Client: An arginine stands out among the acidic residues on a helix of my target, 4a-hydroxytetrahydrobiopterin dehydratase, and I have a nanobody design that faces it.

The target sequence: MALDAADAAIAALAGWSRQDEKWMQGSYRFSTFPAAIAFVDRVAEIAEAMNHHPFIAIDYKKVTLRLTTWHAGGLTELDLESARRYNEIYETSIPARG

The starting nanobody: EVQLVESGGGLVQAGESLRLSCAASGSLDKILEMGWYRQPPGKQREGVAAISYSGTPFYAESVKGRFAISKANAKNTVYLQMNSLRPEDTAVYYCKVITLFSSYWGQGTQVTVSS

The predicted pose of the binder on its target:
């Protein structure tokens, strides 16, 4: 996908930014470590169902997700849809007790 | 066109049980998660329970051990069994369905628990 098209779509995604030509990154903060882990468990379930998996980093109460499409050599609509779904589970649930 | 139909709300006494249902119909793409949210009087909407594609349940701490979420995949229906209800559980309960390309909210069903 063209980088300017990706940047336009990512601008609509709270907490996400393009890291380079191939990767986008989003971060999520929680009030407790168990809430961060519960969020990661929900992300894992969605990733399995979508058959598209982010890199997941957990730094205590902060979760960072990184997305790319390996076989496409960069960002695709699937990365954008994944980020949208992850924002939805973050925004519409109290993060397992934020 | 996607429709969510919620049912099972009502007025009950503290300590009683209710079972909520939410059936999703229409041109659904792949369902990733289904869940229940509630808005207590004068408060912000909060998550109650969610069930993943694989059937893994997640619960808010305030309902854990009292509420049970389940689903019937063949019917695209999610259930919330609410046991040992308390006045604090009084809220409008909303169904949410997250799909591959979108998400959907139900209209809400009132649950009122009197002391």
């Amino acid at each position: 996908m063209a980088l300017d098209a990706a940047d336009a779509a990512i601008a609509a995604l709270a907490g996400w930014s393009r890291q380079d030509e191939k990767w986008m990154q989003g971060s999520y903060r929680f009030s407790t470590f168990p809430a961060a882990i519960a969020f990661v468990d929900r992300v894992a379930e969605i990733a399995e169902a979508m058959n598209h998996h982010p890199f997941i980093a957990i730094d205590y109460k902060k979760v960072t997700l990184r997305l790319t499409t390996w076989h496409a050599g960069g960002l695709t609509e699937l990365d954008l849809e994944s980020a949208r779904r992850y924002n939805e589970i973050y925004e519409t649930s109290i993060p397992a007790r934020g | 066109e996607v429709q969510l139909v919620e049912s099972g709300g009502g007025l009950v006494q503290a300590g009683e049980s209710l079972r909520l249902s939410c059936a999703a119909s229409g041109s659904l793409d792949k369902i990733l998660e289904m869940g229940w949210y509630r808005q207590p009087p004068g408060k912000q909407r909060e998550g109650v329970a969610a069930i993943s594609y694989s059937g893994t349940p997640f619960y808010a701490e305030s309902v854990k051990g009292r509420f049970a979420i389940s689903k019937a995949n063949a019917k695209n229906t999610v259930y919330l069994q609410m046991n040992s209800l308390r006045p604090e559980d009084t809220a409008v309960y909303y169904c949410k369905v997250i799909t591959l390309f979108s998400s959907y909210w139900g209209q809400g069903t009132q649950v009122t628990v009197s002391s």

Consultant: That is target R42, numbering sequentially along each chain rather than by an antibody scheme. Binder E33 forms a salt bridge with it, CDR2 gathers around target E45, and CDR3 lies near target R85 and E88. Every structure and outcome here is computed, and none has been confirmed by experiment. Each step mutates the parent sequence, meaning the best binder so far.

Client: Is E33A with I98S predicted to strengthen or weaken binding?

Consultant: Predicted to weaken it greatly. In CDR1, E33 loses its bridge to target R42, while in CDR3, I98 gives up light contact with target R85, E88 and I89. The nanobody settles elsewhere, with A33 grazing target D7, A8 and A11, and S98 near A11. Either loss could be responsible.

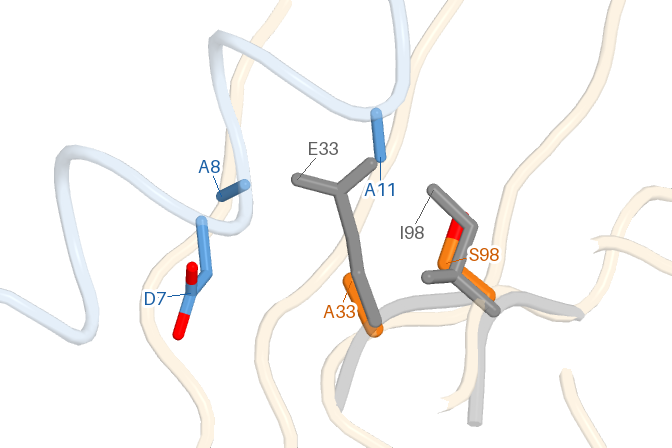
E33A and I98S near target D7, A8 and A11, with the old binder laid onto the new pose, old side chains gray, new ones orange and target residues blue. Dashes in these pictures mark polar contacts in a single prediction; the text follows the consensus of the predictions, so the two can differ.

Client: Is binding preserved with E33R and S103K?

Consultant: No, predicted binding falls sharply, and no reliable pose emerges. Arginine puts a positive charge where the binder met target R42, which plausibly repels it. But the hydrogen bond from S103 in CDR3 to target E88 is also at stake, so the cause isn't isolated.

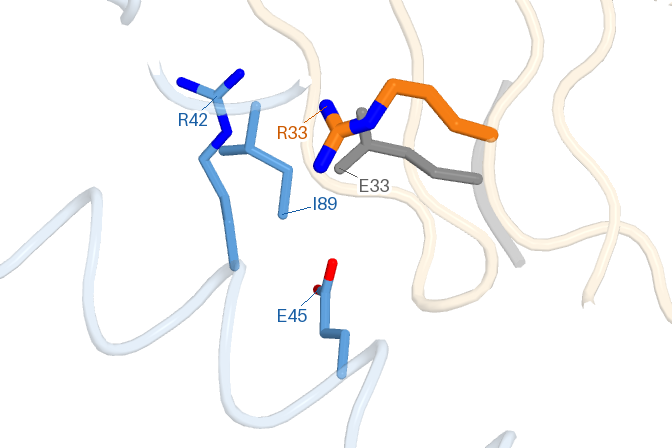
E33R with target R42, E45 and I89.

Client: What's the verdict on E33D alone?

Consultant: Unfavourable, with weaker predicted binding. Aspartate keeps the charge and the salt bridge to target R42, so the contacts don't explain the drop. Its shorter reach may fit less well in this parent sequence.

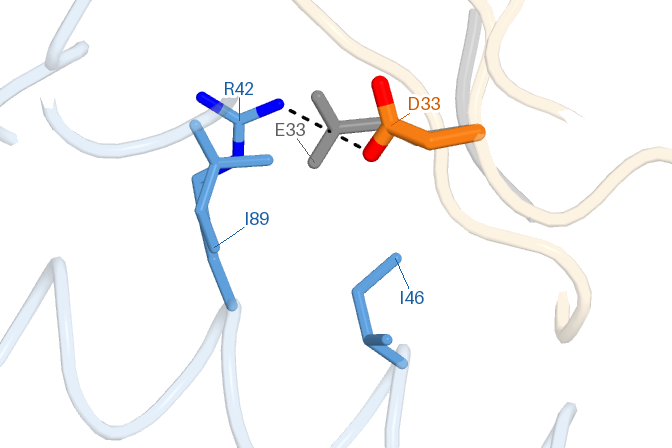
E33D with target R42, I46 and I89.

Client: Is the Y53W and T56D variant going to bind worse?

Consultant: Yes, it's predicted to. Both sit in CDR2. W53 rests against target A49 as tyrosine did, but T56's hydrogen bond to target E45 gives way to an acid beside an acid. Repulsion is the likely cost, despite new contacts with target A38 and E91.

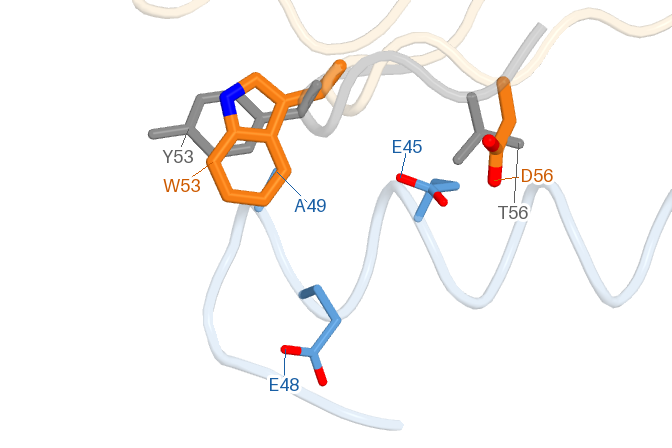
Y53W and T56D with target E45, E48 and A49.

Client: Do K30M and A50W sacrifice binding strength?

Consultant: Yes, a great deal of predicted strength. In CDR1, M30 still touches target A49 but lacks lysine's hydrogen bond to its backbone, and binder L32 loses contact with A49. In CDR2, W50 presses against target R42, which alanine only brushed. The lost bond or the added bulk may outweigh new CDR3 contacts with target E88.

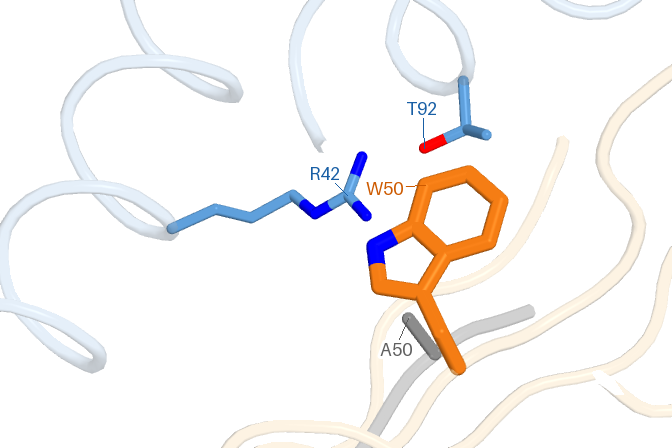
A50W with target R42 and T92.

Client: Does S103I strengthen or weaken the interaction?

Consultant: It's predicted to weaken it. Isoleucine lies against target E88 but cannot replace serine's hydrogen bond, suggesting that this carboxylate prefers a polar partner here. New CDR2 contacts with the target's tail don't make up the difference.

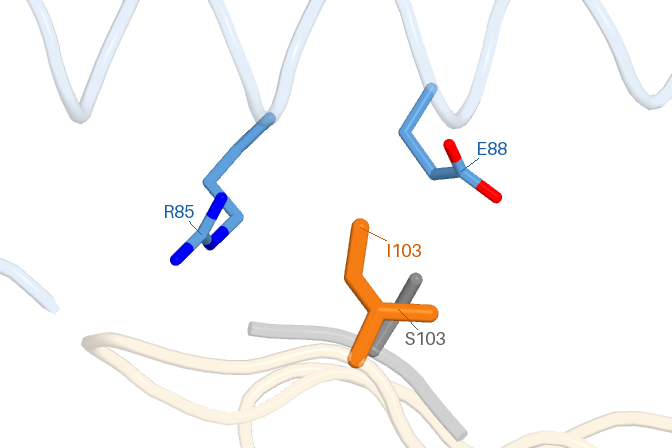
S103I with target R85 and E88.

Client: Does binding hold up with I98E and S102D?

Consultant: No, it's much reduced in the prediction. E98 gains a salt bridge to target R85, but also sits near the negative charge of target E88. D102, like serine, only skims R85. Contacts with target D41, I46 and A49 are lost elsewhere, so the added CDR3 acids may unsettle the wider fit.

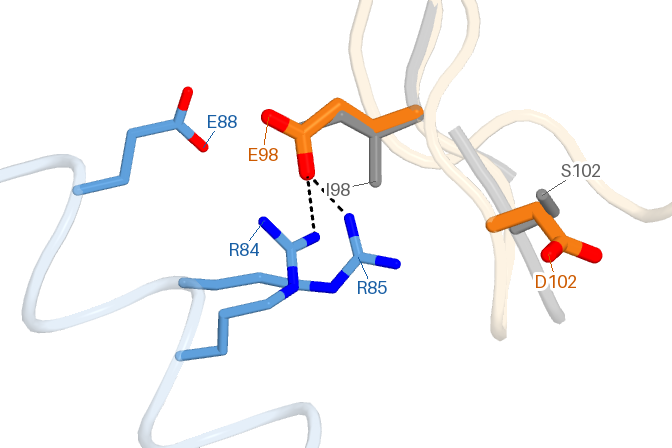
I98E and S102D with target R84, R85 and E88, the old binder laid onto the new pose.

Client: How does T56K fare?

Consultant: Favourably: predicted binding improves. Threonine hydrogen-bonded to target E45, whereas lysine lies along E45 and reaches target D41 with a salt bridge. A long, positive side chain seems to suit this acidic patch, consistent with the setback when aspartate was here. T56K enters the parent sequence.

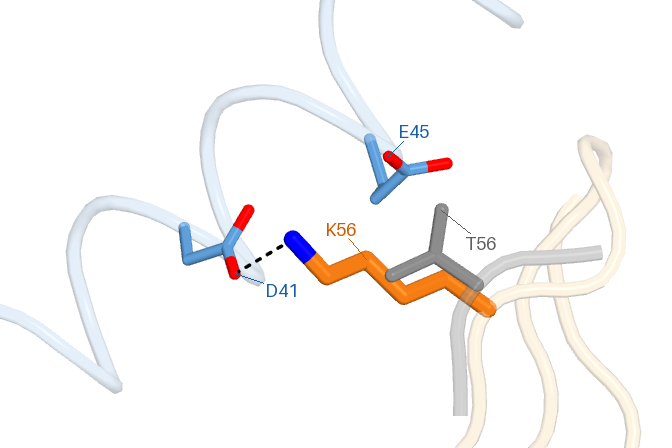
T56K with target D41 and E45.

Client: Will Y59I with L100V bind worse?

Consultant: No, about equally by prediction. Position 59 in CDR2 just brushes target I94 either way. In CDR3, V100 retains leucine's contact with target M50 and its backbone hydrogen bond to target R85, so a smaller hydrophobic residue seems adequate. Neither mutation is kept.

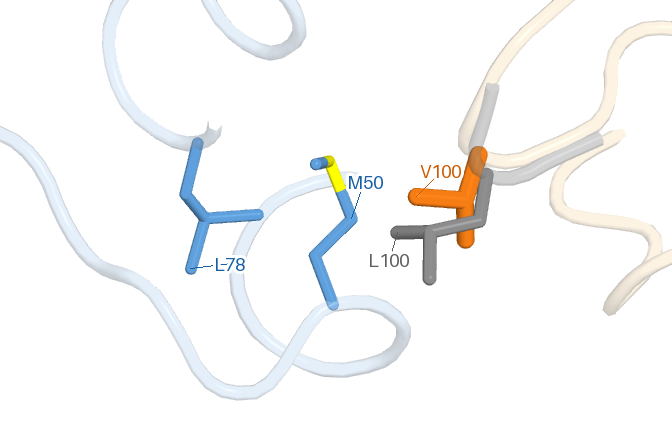
L100V with target M50 and L78.

Client: Does Y53S cost any strength?

Consultant: No, predicted strength is about the same. Serine loses most of the ring's contact with target A49, which suggests that this contact contributes little. The parent sequence keeps tyrosine.

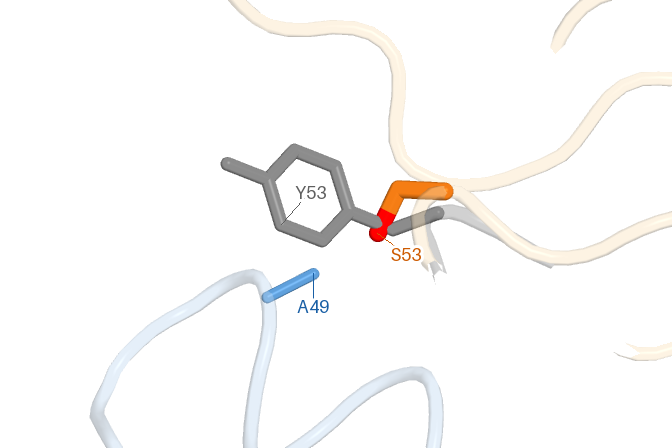
Y53S with target A49.

Client: Are L32F, Y53I, Y59W and K96N together predicted to help or hurt?

Consultant: To hurt badly, leaving no dependable pose. In the parent sequence, L32 nestles among target I46, A49, M50 and R85, where phenylalanine might not fit. Y53 meets target A49, while Y59 and CDR3's K96 lightly touch target I94 and E88, respectively. Crowding at 32 is plausible, but no mutation is isolated.

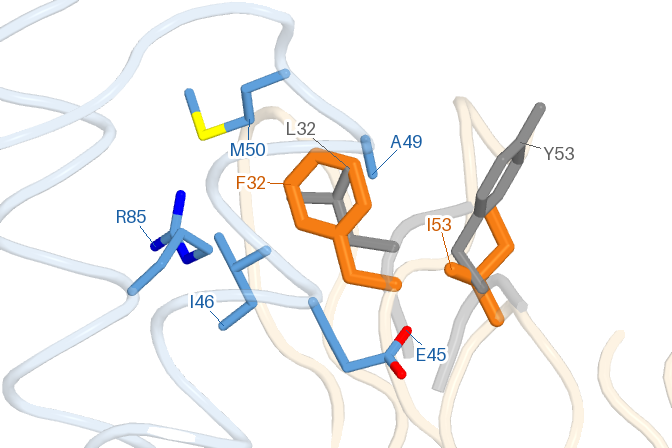
L32F and Y53I with target E45, I46, A49, M50 and R85.

Client: Is binding maintained with K30R, F58I, I98A and S103F?

Consultant: No, the prediction is far weaker, without a trustworthy pose. F58 in CDR2 spreads its ring across target D41, R42 and E45, which isoleucine may cover poorly. Phenylalanine cannot make S103's hydrogen bond to target E88. K30's bond to target A49 and I98's light contacts are in play too, so I can't assign the loss.

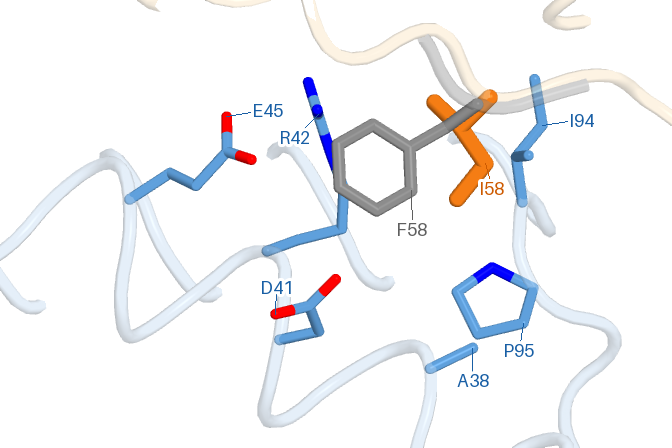
F58I with target A38, D41, R42, E45, I94 and P95.

Client: What's the verdict on Y53F and F101M?

Consultant: Neutral, with predicted binding essentially unchanged. F53 still meets target A49, and M101 in CDR3 lies against target E81 as phenylalanine did. Neither the hydroxyl at 53 nor the ring at 101 appears necessary. The parent sequence stays.

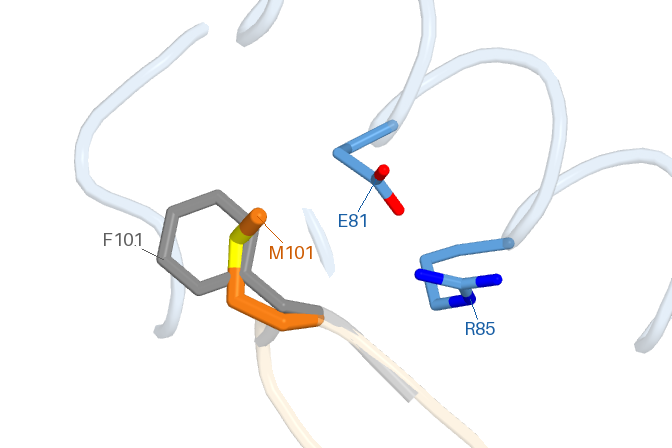
F101M with target E81 and R85.

Client: Is the variant with E33R, P57K, F58N and F101Y going to bind worse?

Consultant: Yes, far worse in the prediction, with no credible pose. Arginine again replaces the acid facing target R42, and asparagine removes the ring covering target D41, R42 and E45. Either could matter. P57 in CDR2 has no consistent target contact to lose, and Y101 adds a hydroxyl to the ring that met target E81.

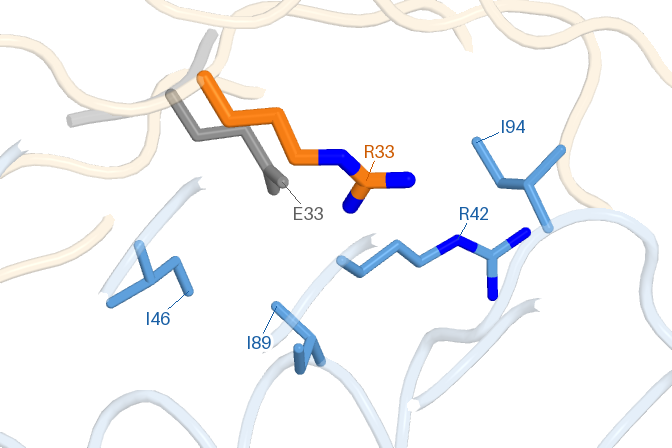
E33R with target R42, I46, I89 and I94.

Client: Do E33D and I98L sacrifice strength?

Consultant: No, predicted strength improves. D33 maintains the bridge to target R42, and L98 settles against target E88, which isoleucine only grazed. Since E33D alone was unfavourable, leucine's fit is the tempting explanation. However, I98L never appears alone, and K56 is now present. Both mutations join the parent sequence.

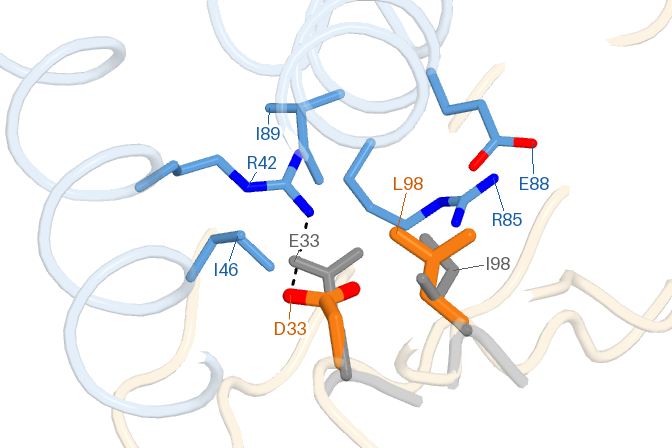
I98L and E33D with target R42, I46, R85, E88 and I89.

Client: Do D29S, Y59M, K96R and T99A strengthen or weaken binding?

Consultant: They're predicted to strengthen it. R96 forms a salt bridge with target E88, which lysine scarcely reached. In CDR3, A99's backbone hydrogen-bonds to target R85, where threonine made only slight contact. Position 29 in CDR1 still has no lasting contact, M59 remains marginal at target I94, and binder L32 loses touch with target I46. The new CDR3 bonds plausibly explain the gain, though credit belongs to the group. All four are carried forward.

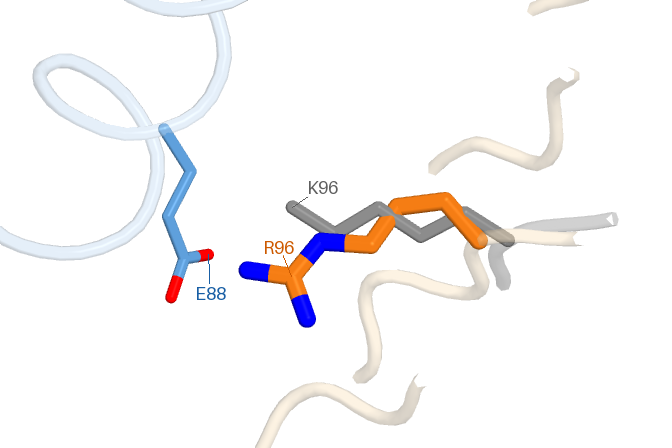
K96R with target E88.

Client: Is binding preserved with L32Y, L98F, A99P and F101R?

Consultant: No, predicted binding drops steeply, and the pose is unresolved. Rings replace the leucines fitted against target A49, M50, R85 and E88, possibly crowding them. Proline may distort the backbone that bonds to R85, and R101 brings positive charge where phenylalanine met target E81. Their effects can't be separated.

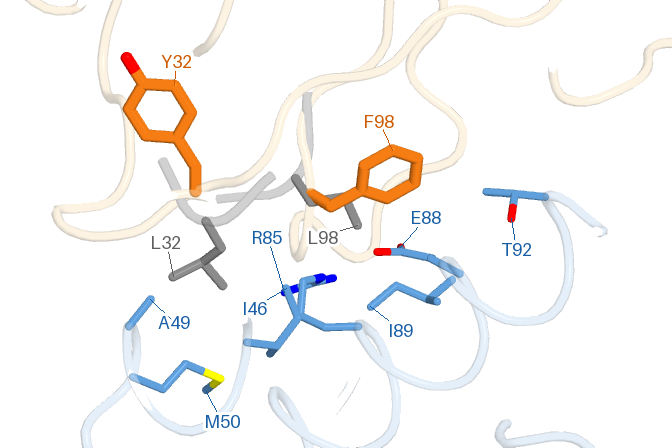
L32Y and L98F with target I46, A49, M50, R85, E88, I89 and T92, the variant laid onto the earlier design's pose.

Client: How do K30P, D33E, F101P and S103N fare?

Consultant: Unfavourably, with much weaker predicted binding. P30 loses lysine's hold on target A49, while E33 keeps the bridge to target R42. P101 trades contact with target E81 for a backbone hydrogen bond to target R85, but binder L100 loses its own bond to R85. N103 hydrogen-bonds to both R85 and target E88. The prolines may disturb their loops more than those gains can repay.

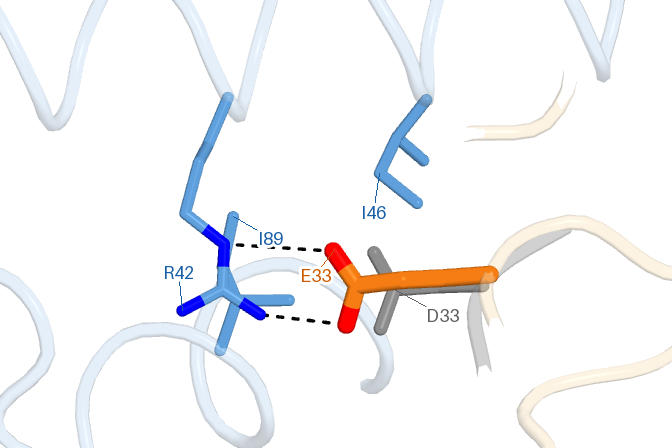
D33E with target R42, I46 and I89.

Client: Which design comes out best overall?

Consultant: The one carrying D29S, E33D, T56K, Y59M, K96R, I98L and T99A. It's predicted to bind far better than the start, with a confidently modelled interface.

Its sequence: EVQLVESGGGLVQAGESLRLSCAASGSLSKILDMGWYRQPPGKQREGVAAISYSGKPFMAESVKGRFAISKANAKNTVYLQMNSLRPEDTAVYYCRVLALFSSYWGQGTQVTVSS

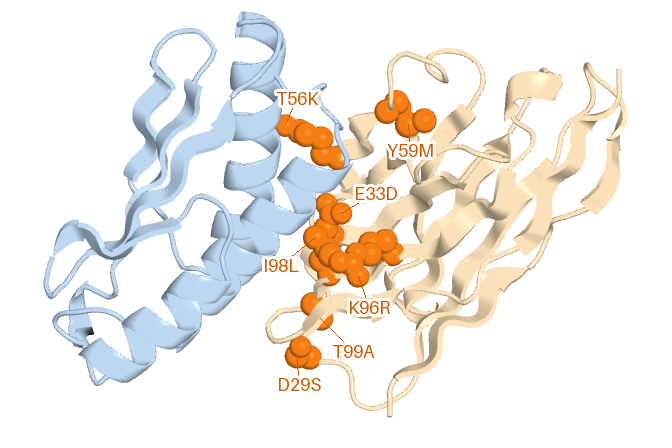
The whole final complex, with the target pale blue, the binder pale orange and side chains that differ from the start as orange spheres.

Client: So what does this target want from a binder?

Consultant: The predictions favour matching its charges locally. Target R42 suits an acid at binder 33, with the better length perhaps depending on the surrounding sequence. Target D41 and E45 suit lysine at 56, the one gain traced to a single mutation, supported by hydrogen bonds from binder S52 and S54 to E45 and by the F58 ring.

Around target E88, the favoured combination is arginine at 96, leucine at 98 and a small hydrogen-bonding residue at 103. Target R85 takes backbone bonds from binder 99 and 100. Target A49 and M50 are met by binder K30, L32 and a hydrophobic residue at 100. Positions 53, 59 and 101 tolerate some variety.

The predictions argue against a hydrophobic residue at 103. Less certainly, because these come in combinations, they discourage removing the acid at 33, putting acids at 56 or 98, adding rings at 32 or 50, losing K30 or F58, and placing prolines in the contacting loops.